# Reading a Nanobody Interface with a Drosophila MADF Protein

Our target was a MADF domain-containing protein from Drosophila.

Target sequence: MSLDNHFHKVRHYYPGILTNVRHVLSSGKCTSPKHTMTLSQIRAGYRELTNERFPNMGDPRLELCFLLSAPYIACFANKHGTFHFYIVPHADN

Starting nanobody, numbered sequentially along the chain: QVQLVESGGGMVQPGGSLRLSCAASGFTFSSKFMSWVRRAPGKGPEWVSTIIDDGIVLSYADSVKGRFTISRDNAKNTLYLQMNSLKPEDTALYYCARTDVESDRLKVDHWGQGTQVTVSS

Backbone model:
């Protein structure tokens, strides 16, 4: 099964999952490389927003790749290897 | 039986270019994140760049942005690092690293032996 097919199924079972992440990052003003969230902070914000855990994909790599499938989410690993996420401008249309 | 074999290192003057290659075998290359990690003399490891399994670049160290380009060819099981505008501070042993994700961070699960890059006049 391709990554695209897998992610399509995740979005089907959890409608709005990436939009909720966008909202979490936006509410934290995470809009530049200087103001970011880690994955743990995203999971906590997602739980606060939705009262549900961010879906476990069985593999942290798949979670990261899924987040990066959203065109408005940017990520980098700092010099210690820690992931940092923020939103970038993207037209919804 | 995982093997990562780096090549392409050498001596170059400041402003020069080098292209590093890493030949991978013994695992499904296309299913793994890959990184370049460097160790300068007397210093600990520094993550240079990471590329995910489908070729999207995850990160570059601030010190190399705009100068280095990571890429992969999954059909050839090869990881690359194009290094332009080299500076003396880029002098280091550059490791190809098979990379996993643990919680909030990257983790190396296999290291290559490294290839030396020396930038000096």
């Amino acid at each position: 099964m391709s990554l695209d097919n897998h992610f399509h199924k995740v979005r089907h079972y959890y409608p709005g999952i990436l939009t909720n992440v966008r909202h979490v990052l936006s509410s934290g003003k995470c809009t530049s490389p200087k103001h970011t969230m880690t994955l743990s902070q995203i999971r906590a914000g997602y739980r606060e927003l939705t009262n549900e855990r961010f879906p476990n994909m069985g593999d942290p790599r798949l979670e990261l790749c899924f987040l990066l499938s959203a065109p408005y989410i940017a990520c980098f690993a700092n010099k210690h290897g820690t992931f940092h996420f923020y939103i970038v401008p993207h037209a919804d249309n | 039986q995982v093997q990562l074999v780096e090549s392409g290192g050498g001596m170059v003057q400041p402003g020069g270019s080098l292209r590093l290659s890493c030949a991978a075998s013994g695992f499904t290359f296309s299913s793994k994140f890959m990184s370049w990690v460097r160790r300068a003399p007397g210093k600990g490891p520094e993550w240079v760049s990471t590329i995910i399994d489908d070729g999207i670049v995850l990160s570059y160290a601030d010190s190399v942005k705009g100068r280095f380009t990571i890429s992969r060819d999954n059909a050839k099981n090869t990881l690359y690092l194009q290094m332009n505008s080299l500076k003396p501070e880029d002098t280091a042993l550059y490791y190809c690293a098979r990379t996993d994700v643990e919680s909030d961070r990257l983790k190396v699960d296999h290291w290559g032996q490294g290839t030396q890059v020396t930038v000096s006049s």

Every structure and outcome here was computed, and none was confirmed by experiment.

## Round 1: Arg105 to Thr

We began with Arg105 to Thr in the binder: likely a poorer binder than the starting design. This CDR3 arginine had hydrogen-bonded to the backbone of target His80, and with threonine no reliable pose emerged. Perhaps the shorter side chain could not reach.

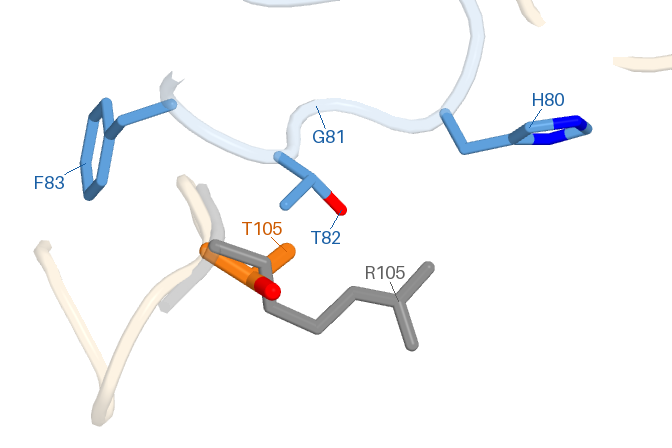
Arg105 to Thr near target His80 through Phe83, with the old side chain gray, the new one orange and target residues blue. Dashes in these pictures mark polar contacts in a single prediction; a bond that most other predictions lack is treated as absent in the text.

## Round 2: Leu106 to Val

Predicted binding after Leu106 to Val was far worse than at the start. In CDR3, leucine had rested against target Ala77, Gly81 and Phe83 and shared a backbone hydrogen bond with Gly81. The variant could not be placed convincingly, suggesting that short, beta-branched valine fitted this strand surface poorly.

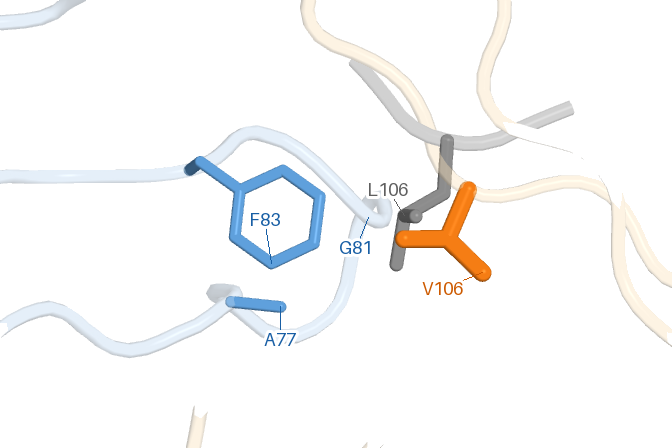
Leu106 to Val beside target Ala77, Gly81 and Phe83.

## Round 3: Lys32 to Tyr, Asp104 to Gly, Arg105 to Lys

Following Lys32 to Tyr, Asp104 to Gly and Arg105 to Lys, the nanobody was expected to bind far less tightly than the start. Lys32, in CDR1, had no steady partner, while Asp104 and Arg105 had hydrogen-bonded to the backbones of target Phe83 and His80, respectively. The pose became uncertain, and this round alone could not apportion blame.

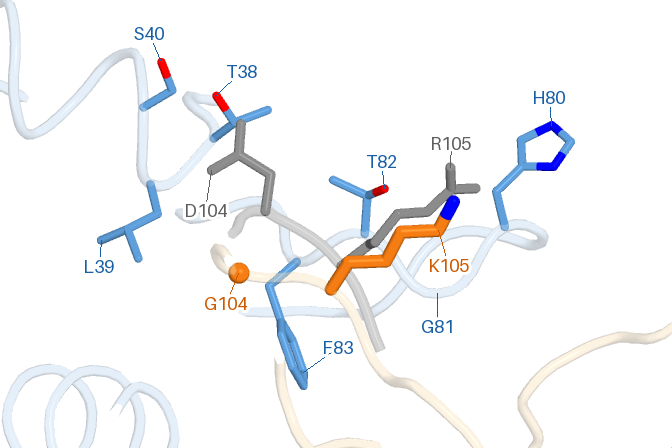
Asp104 to Gly and Arg105 to Lys near target Ser40, His80 and Phe83.

## Round 4: Asp104 to Lys

Next, Asp104 to Lys: likely a much poorer binder than the start. Aspartate had paired its backbone with that of target Phe83, and lysine left the pose unresolved. Lysine offers the same backbone, so its length or reversed charge may have been responsible.

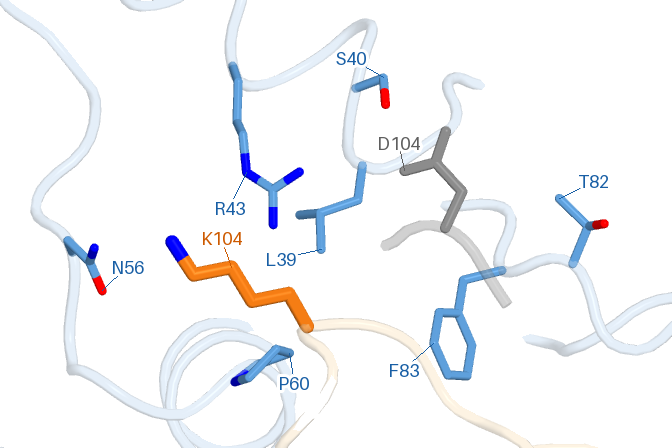
Asp104 to Lys, laid onto the earlier pose, near target Ser40, Arg43 and Phe83.

## Round 5: Lys32 to Tyr, Asp100 to Glu, Val101 to Ile

Modelled binding after Lys32 to Tyr, Asp100 to Glu and Val101 to Ile was worse than at the start. In CDR3, Val101 had nestled against target Pro60, Arg61 and Phe83, while Asp100 lay near the like charge of target Asp59. Glutamate kept that charge and isoleucine added bulk, but without a dependable pose the cause stayed open.

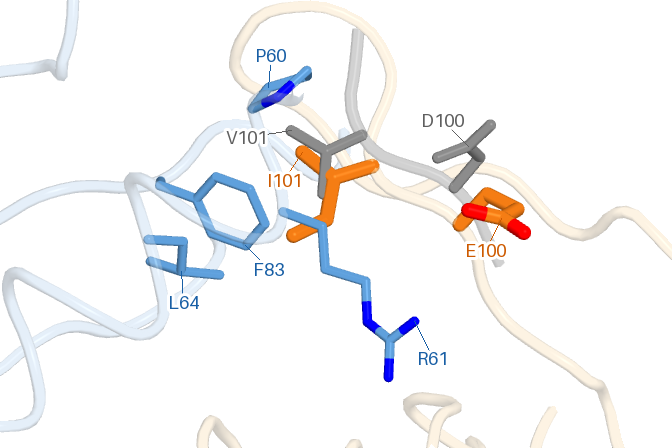
Val101 to Ile and Asp100 to Glu near target Pro60, Arg61 and Phe83.

## Round 6: Asp104 to Met

Following Asp104 to Met, the nanobody was predicted to bind much less tightly than the start. The backbone pairing with target Phe83 gave way to an uncertain pose, so a long neutral side chain seemed as unwelcome as a positive one.

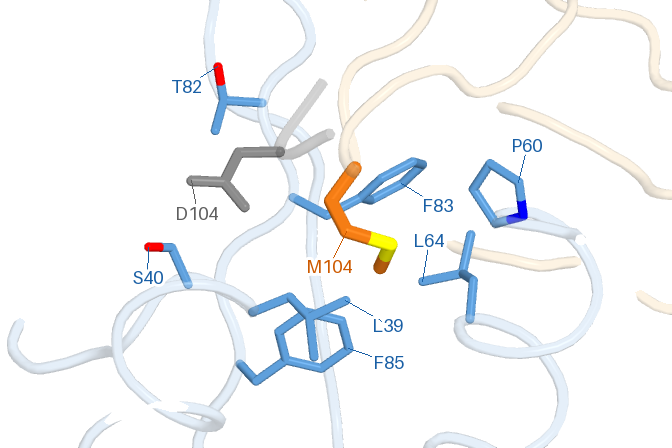
Asp104 to Met near target Leu39, Ser40 and Phe83.

## Round 7: Asp53 to Asn, Ser103 to Arg, Arg105 to Leu

Then came Asp53 to Asn, Ser103 to Arg and Arg105 to Leu: likely a far poorer binder than the start. Asp53, in CDR2, had only grazed target Leu3 and Cys65, and Ser103, in CDR3, had brushed target Leu39 and Arg43. Leucine's side chain could not replace arginine's hydrogen bond to target His80, but three mutations and no trustworthy pose allowed no single explanation.

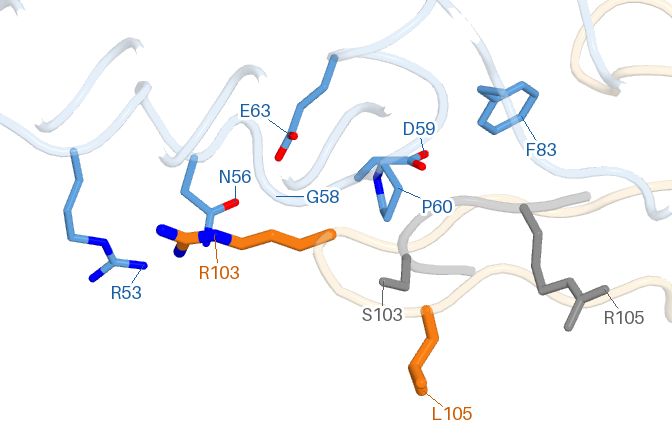
Arg105 to Leu and Ser103 to Arg, laid onto the earlier pose, near target Asp59, Pro60 and Phe83.

## Round 8: Asp104 to Gly

Computed binding after Asp104 to Gly was far worse than that of the start, still the best design so far. No convincing pose remained to show the backbone bond to target Phe83. Glycine may have made CDR3 too flexible in this setting.

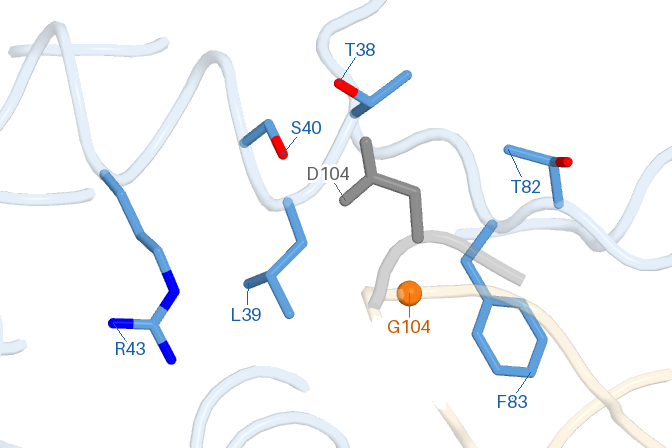
Asp104 to Gly near target Ser40, Arg43 and Phe83.

## Round 9: Ile52 to Phe

Following Ile52 to Phe, the nanobody was predicted to bind more tightly than the start. In CDR2, isoleucine had scarcely reached target Cys65 and Leu68, whereas phenylalanine pressed against both and against Leu64. The larger ring plausibly covered this hydrophobic helix face better, although binder Phe33 lost target Leu64 and binder Ser59 lost target Ala77. The mutation was carried forward.

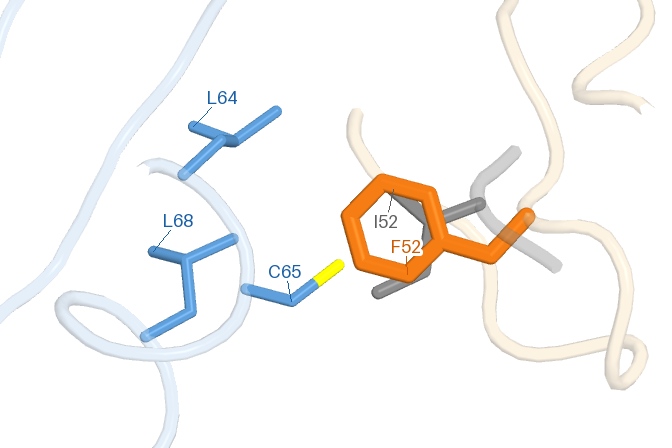
Ile52 to Phe beside target Leu64, Cys65 and Leu68.

## Round 10: Ser31 to Trp, Phe33 to Trp, Ile56 to Arg

Ser31 to Trp, Phe33 to Trp and Ile56 to Arg together gave a likely better binder than the best design so far. In CDR1, Phe33 had lain against target Arg61 alone, while Trp33 also covered Leu64 and Cys65, and binder Phe52 gave up Leu64. Trp31 only brushed Arg61, where serine had made a backbone hydrogen bond. In CDR2, Arg56 grazed target Leu3, where isoleucine had no steady contact.

Binder Asp100 also gained a salt bridge to target Arg61. Broader coverage of the helix may have helped, but no mutation was isolated. All three were kept.

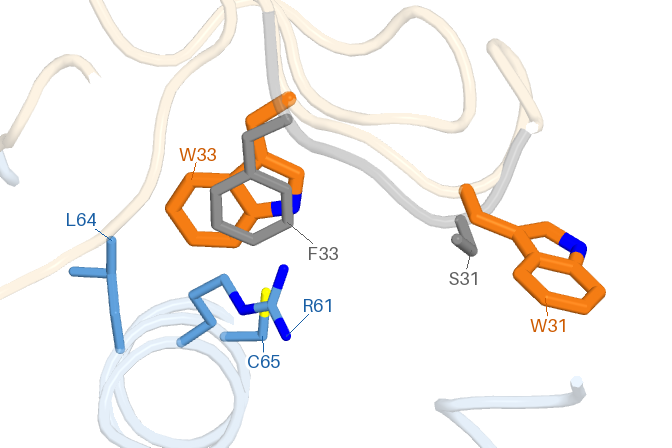
Phe33 to Trp and Ser31 to Trp beside target Arg61, Leu64 and Cys65.

## Round 11: Trp31 to Gln, Arg105 to Ile, Leu106 to Ile

Predicted binding after Trp31 to Gln, Arg105 to Ile and Leu106 to Ile fell far below the best design so far. Trp31 had skimmed target Arg61, Arg105 had leaned on Thr82, and Leu106 had covered Ala77, Gly81 and Phe83. No reliable pose survived. Beta-branching at 106 was again a suspect, though the other mutations could have contributed.

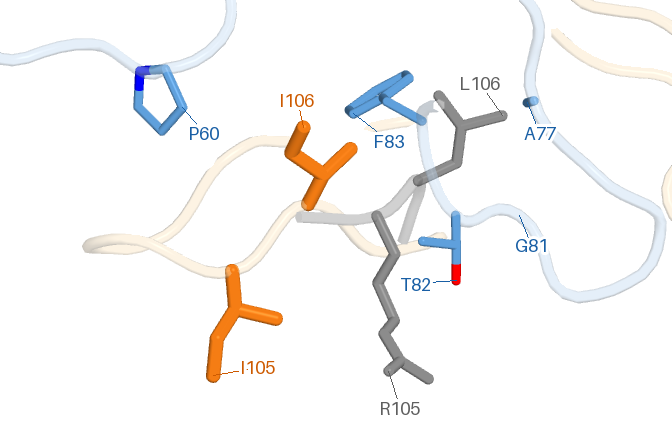
Leu106 to Ile and Arg105 to Ile, laid onto the earlier pose, near target Ala77, Thr82 and Phe83.

## Round 12: Asp104 to Val

Following Asp104 to Val, the nanobody was expected to bind far less tightly than the best design so far. By then, aspartate was hydrogen-bonding to both the side chain and backbone of target Ser40. Valine kept the backbone bond to target Phe83 but traded Ser40 for packing against Leu39, and binder Leu58 lost Phe83. A branched hydrophobic group apparently suited this spot poorly.

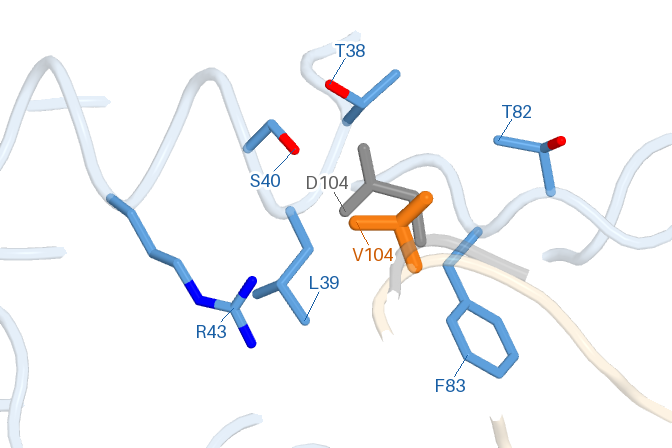
Asp104 to Val near target Leu39, Ser40 and Phe83.

## Round 13: Val101 to Gln

Next, Val101 to Gln: likely a poorer binder than the best design so far. Glutamine kept valine's contacts with target Pro60 and Phe83 but lost Arg61. Binder Trp33 also lost target Cys65, while Phe52 regained target Leu64. A polar amide probably matched this largely nonpolar niche less well than compact valine.

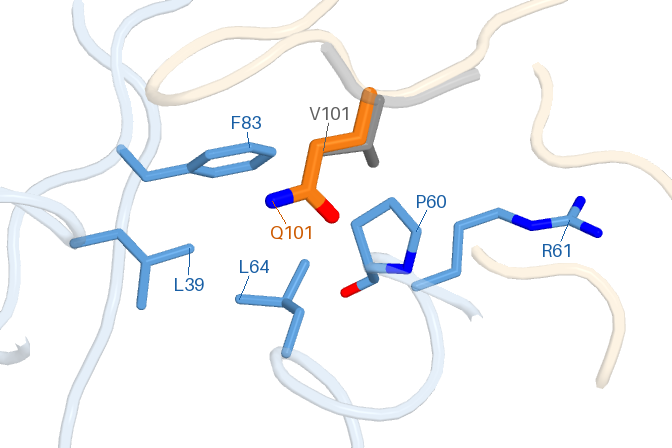
Val101 to Gln beside target Pro60, Arg61 and Phe83.

## Round 14: Asp104 to Gly

Modelled binding after Asp104 to Gly was better than that of the best design so far, and the mutation was kept. Glycine surrendered the bonds to target Ser40 but held the backbone pairing with Phe83, and binder Ser103 gained a hydrogen bond to target Arg43. Binder Lys32 no longer sat near the like charge of target Arg61, although Asp100 lost its salt bridge and Leu58 lost target Phe83.

Remember that this same mutation fared far worse in round 8. Perhaps the intervening CDR1 and CDR2 mutations anchored the nanobody well enough for a flexible loop to become useful.

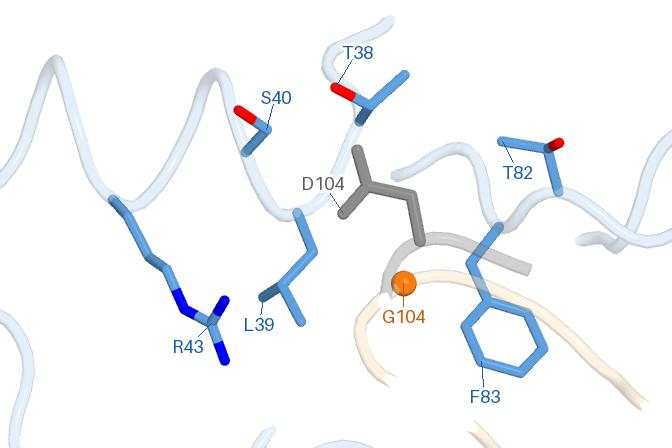
Asp104 to Gly near target Ser40, Arg43 and Phe83.

## Round 15: Arg105 to Lys

Following Arg105 to Lys, the nanobody was predicted to bind about as tightly as the best design so far. Both side chains only skimmed target Gly81, Thr82 and Phe83, with lysine also brushing His80. One long cation apparently stood in for another, and arginine stayed.

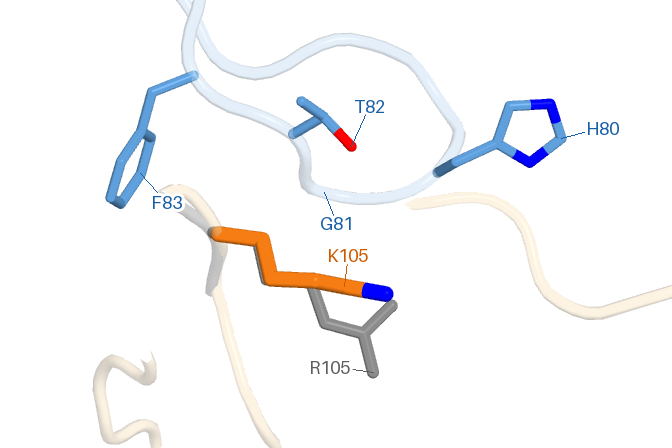
Arg105 to Lys beside target His80 through Phe83.

## Round 16: Ser59 to Tyr

Then Ser59 to Tyr in the binder: likely a far poorer binder than the best design so far. This CDR2 tyrosine kept serine's contact with target Phe76 and its hydrogen bond to the Ala77 backbone, and added Phe83. Binder Phe52 and Arg105 gained packing too.

But consider the binder's framework: Glu46 lost target Lys79, and Trp47 lost both its backbone bond to Lys79 and its contact with His80. The bulky ring may have pried the framework off that target loop.

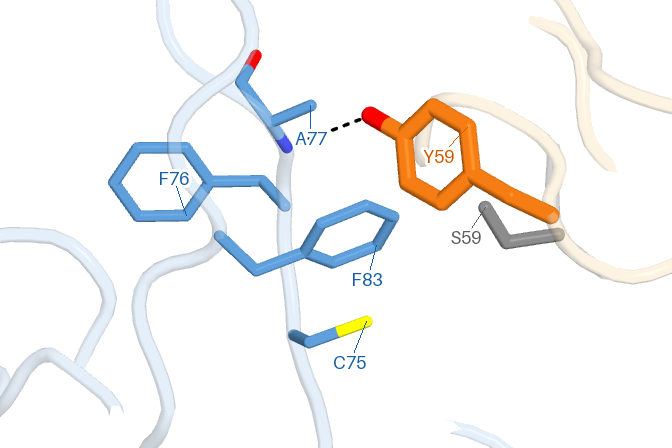
Ser59 to Tyr, with the old binder laid onto the new pose, near target Phe76, Ala77 and Phe83.

## Round 17: Ser59 to Asp

Computed binding after Ser59 to Asp was far worse than that of the best design so far. Serine had fitted against target Phe76 and Ala77, whereas aspartate yielded no dependable pose. Burying a charge against that strand was probably costly.

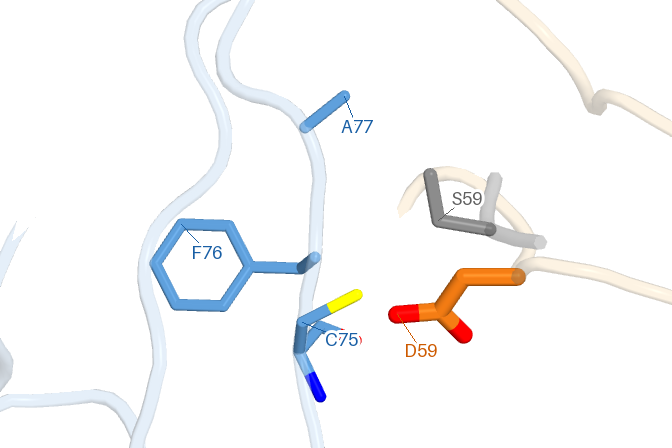
Ser59 to Asp beside target Cys75, Phe76 and Ala77.

## Round 18: Gly104 to Leu

Following Gly104 to Leu, the nanobody was expected to bind far less tightly than the best design so far. Glycine had paired with the backbone of target Phe83, while the leucine variant could not be placed reliably. Bulk again seemed unwelcome here.

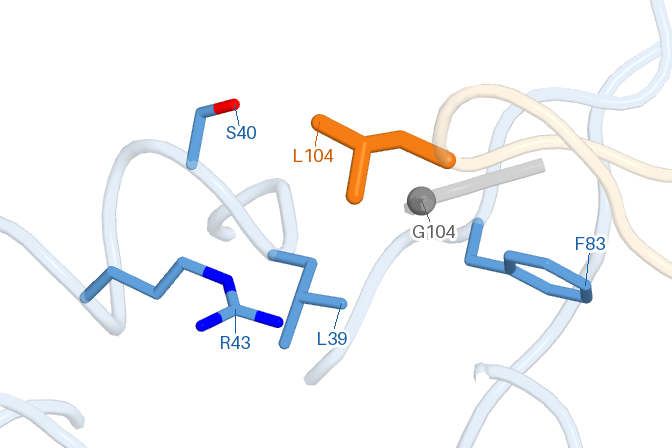
Gly104 to Leu near target Leu39, Ser40, Arg43 and Phe83.

## What the predictions favored

The overall best came from round 14 and was predicted to bind far better than the start. It carried Ser31 to Trp, Phe33 to Trp, Ile52 to Phe, Ile56 to Arg and Asp104 to Gly.

Final sequence: QVQLVESGGGMVQPGGSLRLSCAASGFTFSWKWMSWVRRAPGKGPEWVSTIFDDGRVLSYADSVKGRFTISRDNAKNTLYLQMNSLKPEDTALYYCARTDVESGRLKVDHWGQGTQVTVSS

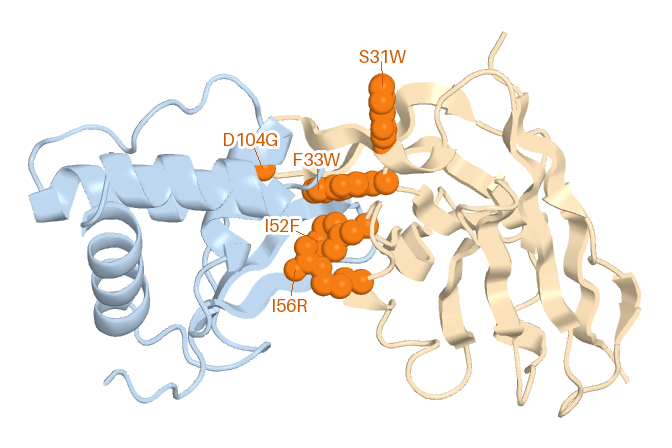
The final complex, with the target pale blue, the binder pale orange and side chains that differ from the start as orange spheres.

So what did this target want? On its helix bearing Arg61, Leu64, Cys65 and Leu68, the predictions favored aromatic cover from binder Phe52 and possibly Trp33, which was tested only in combination. Around target Phe83, they favored compact, nonpolar Val101 and Leu106 from the binder, with a long cation at 105. Small, neutral Ser59 suited the target's Phe76 strand and seemed to leave framework Glu46 and Trp47 within reach of target Lys79.

Binder position 104 paired backbones with target Phe83, preferring aspartate at first and glycine only after CDR1 and CDR2 had changed. The choices to avoid, by these predictions, were long or hydrophobic side chains at 104, beta-branching at 106, a polar amide at 101, and bulk or negative charge at 59.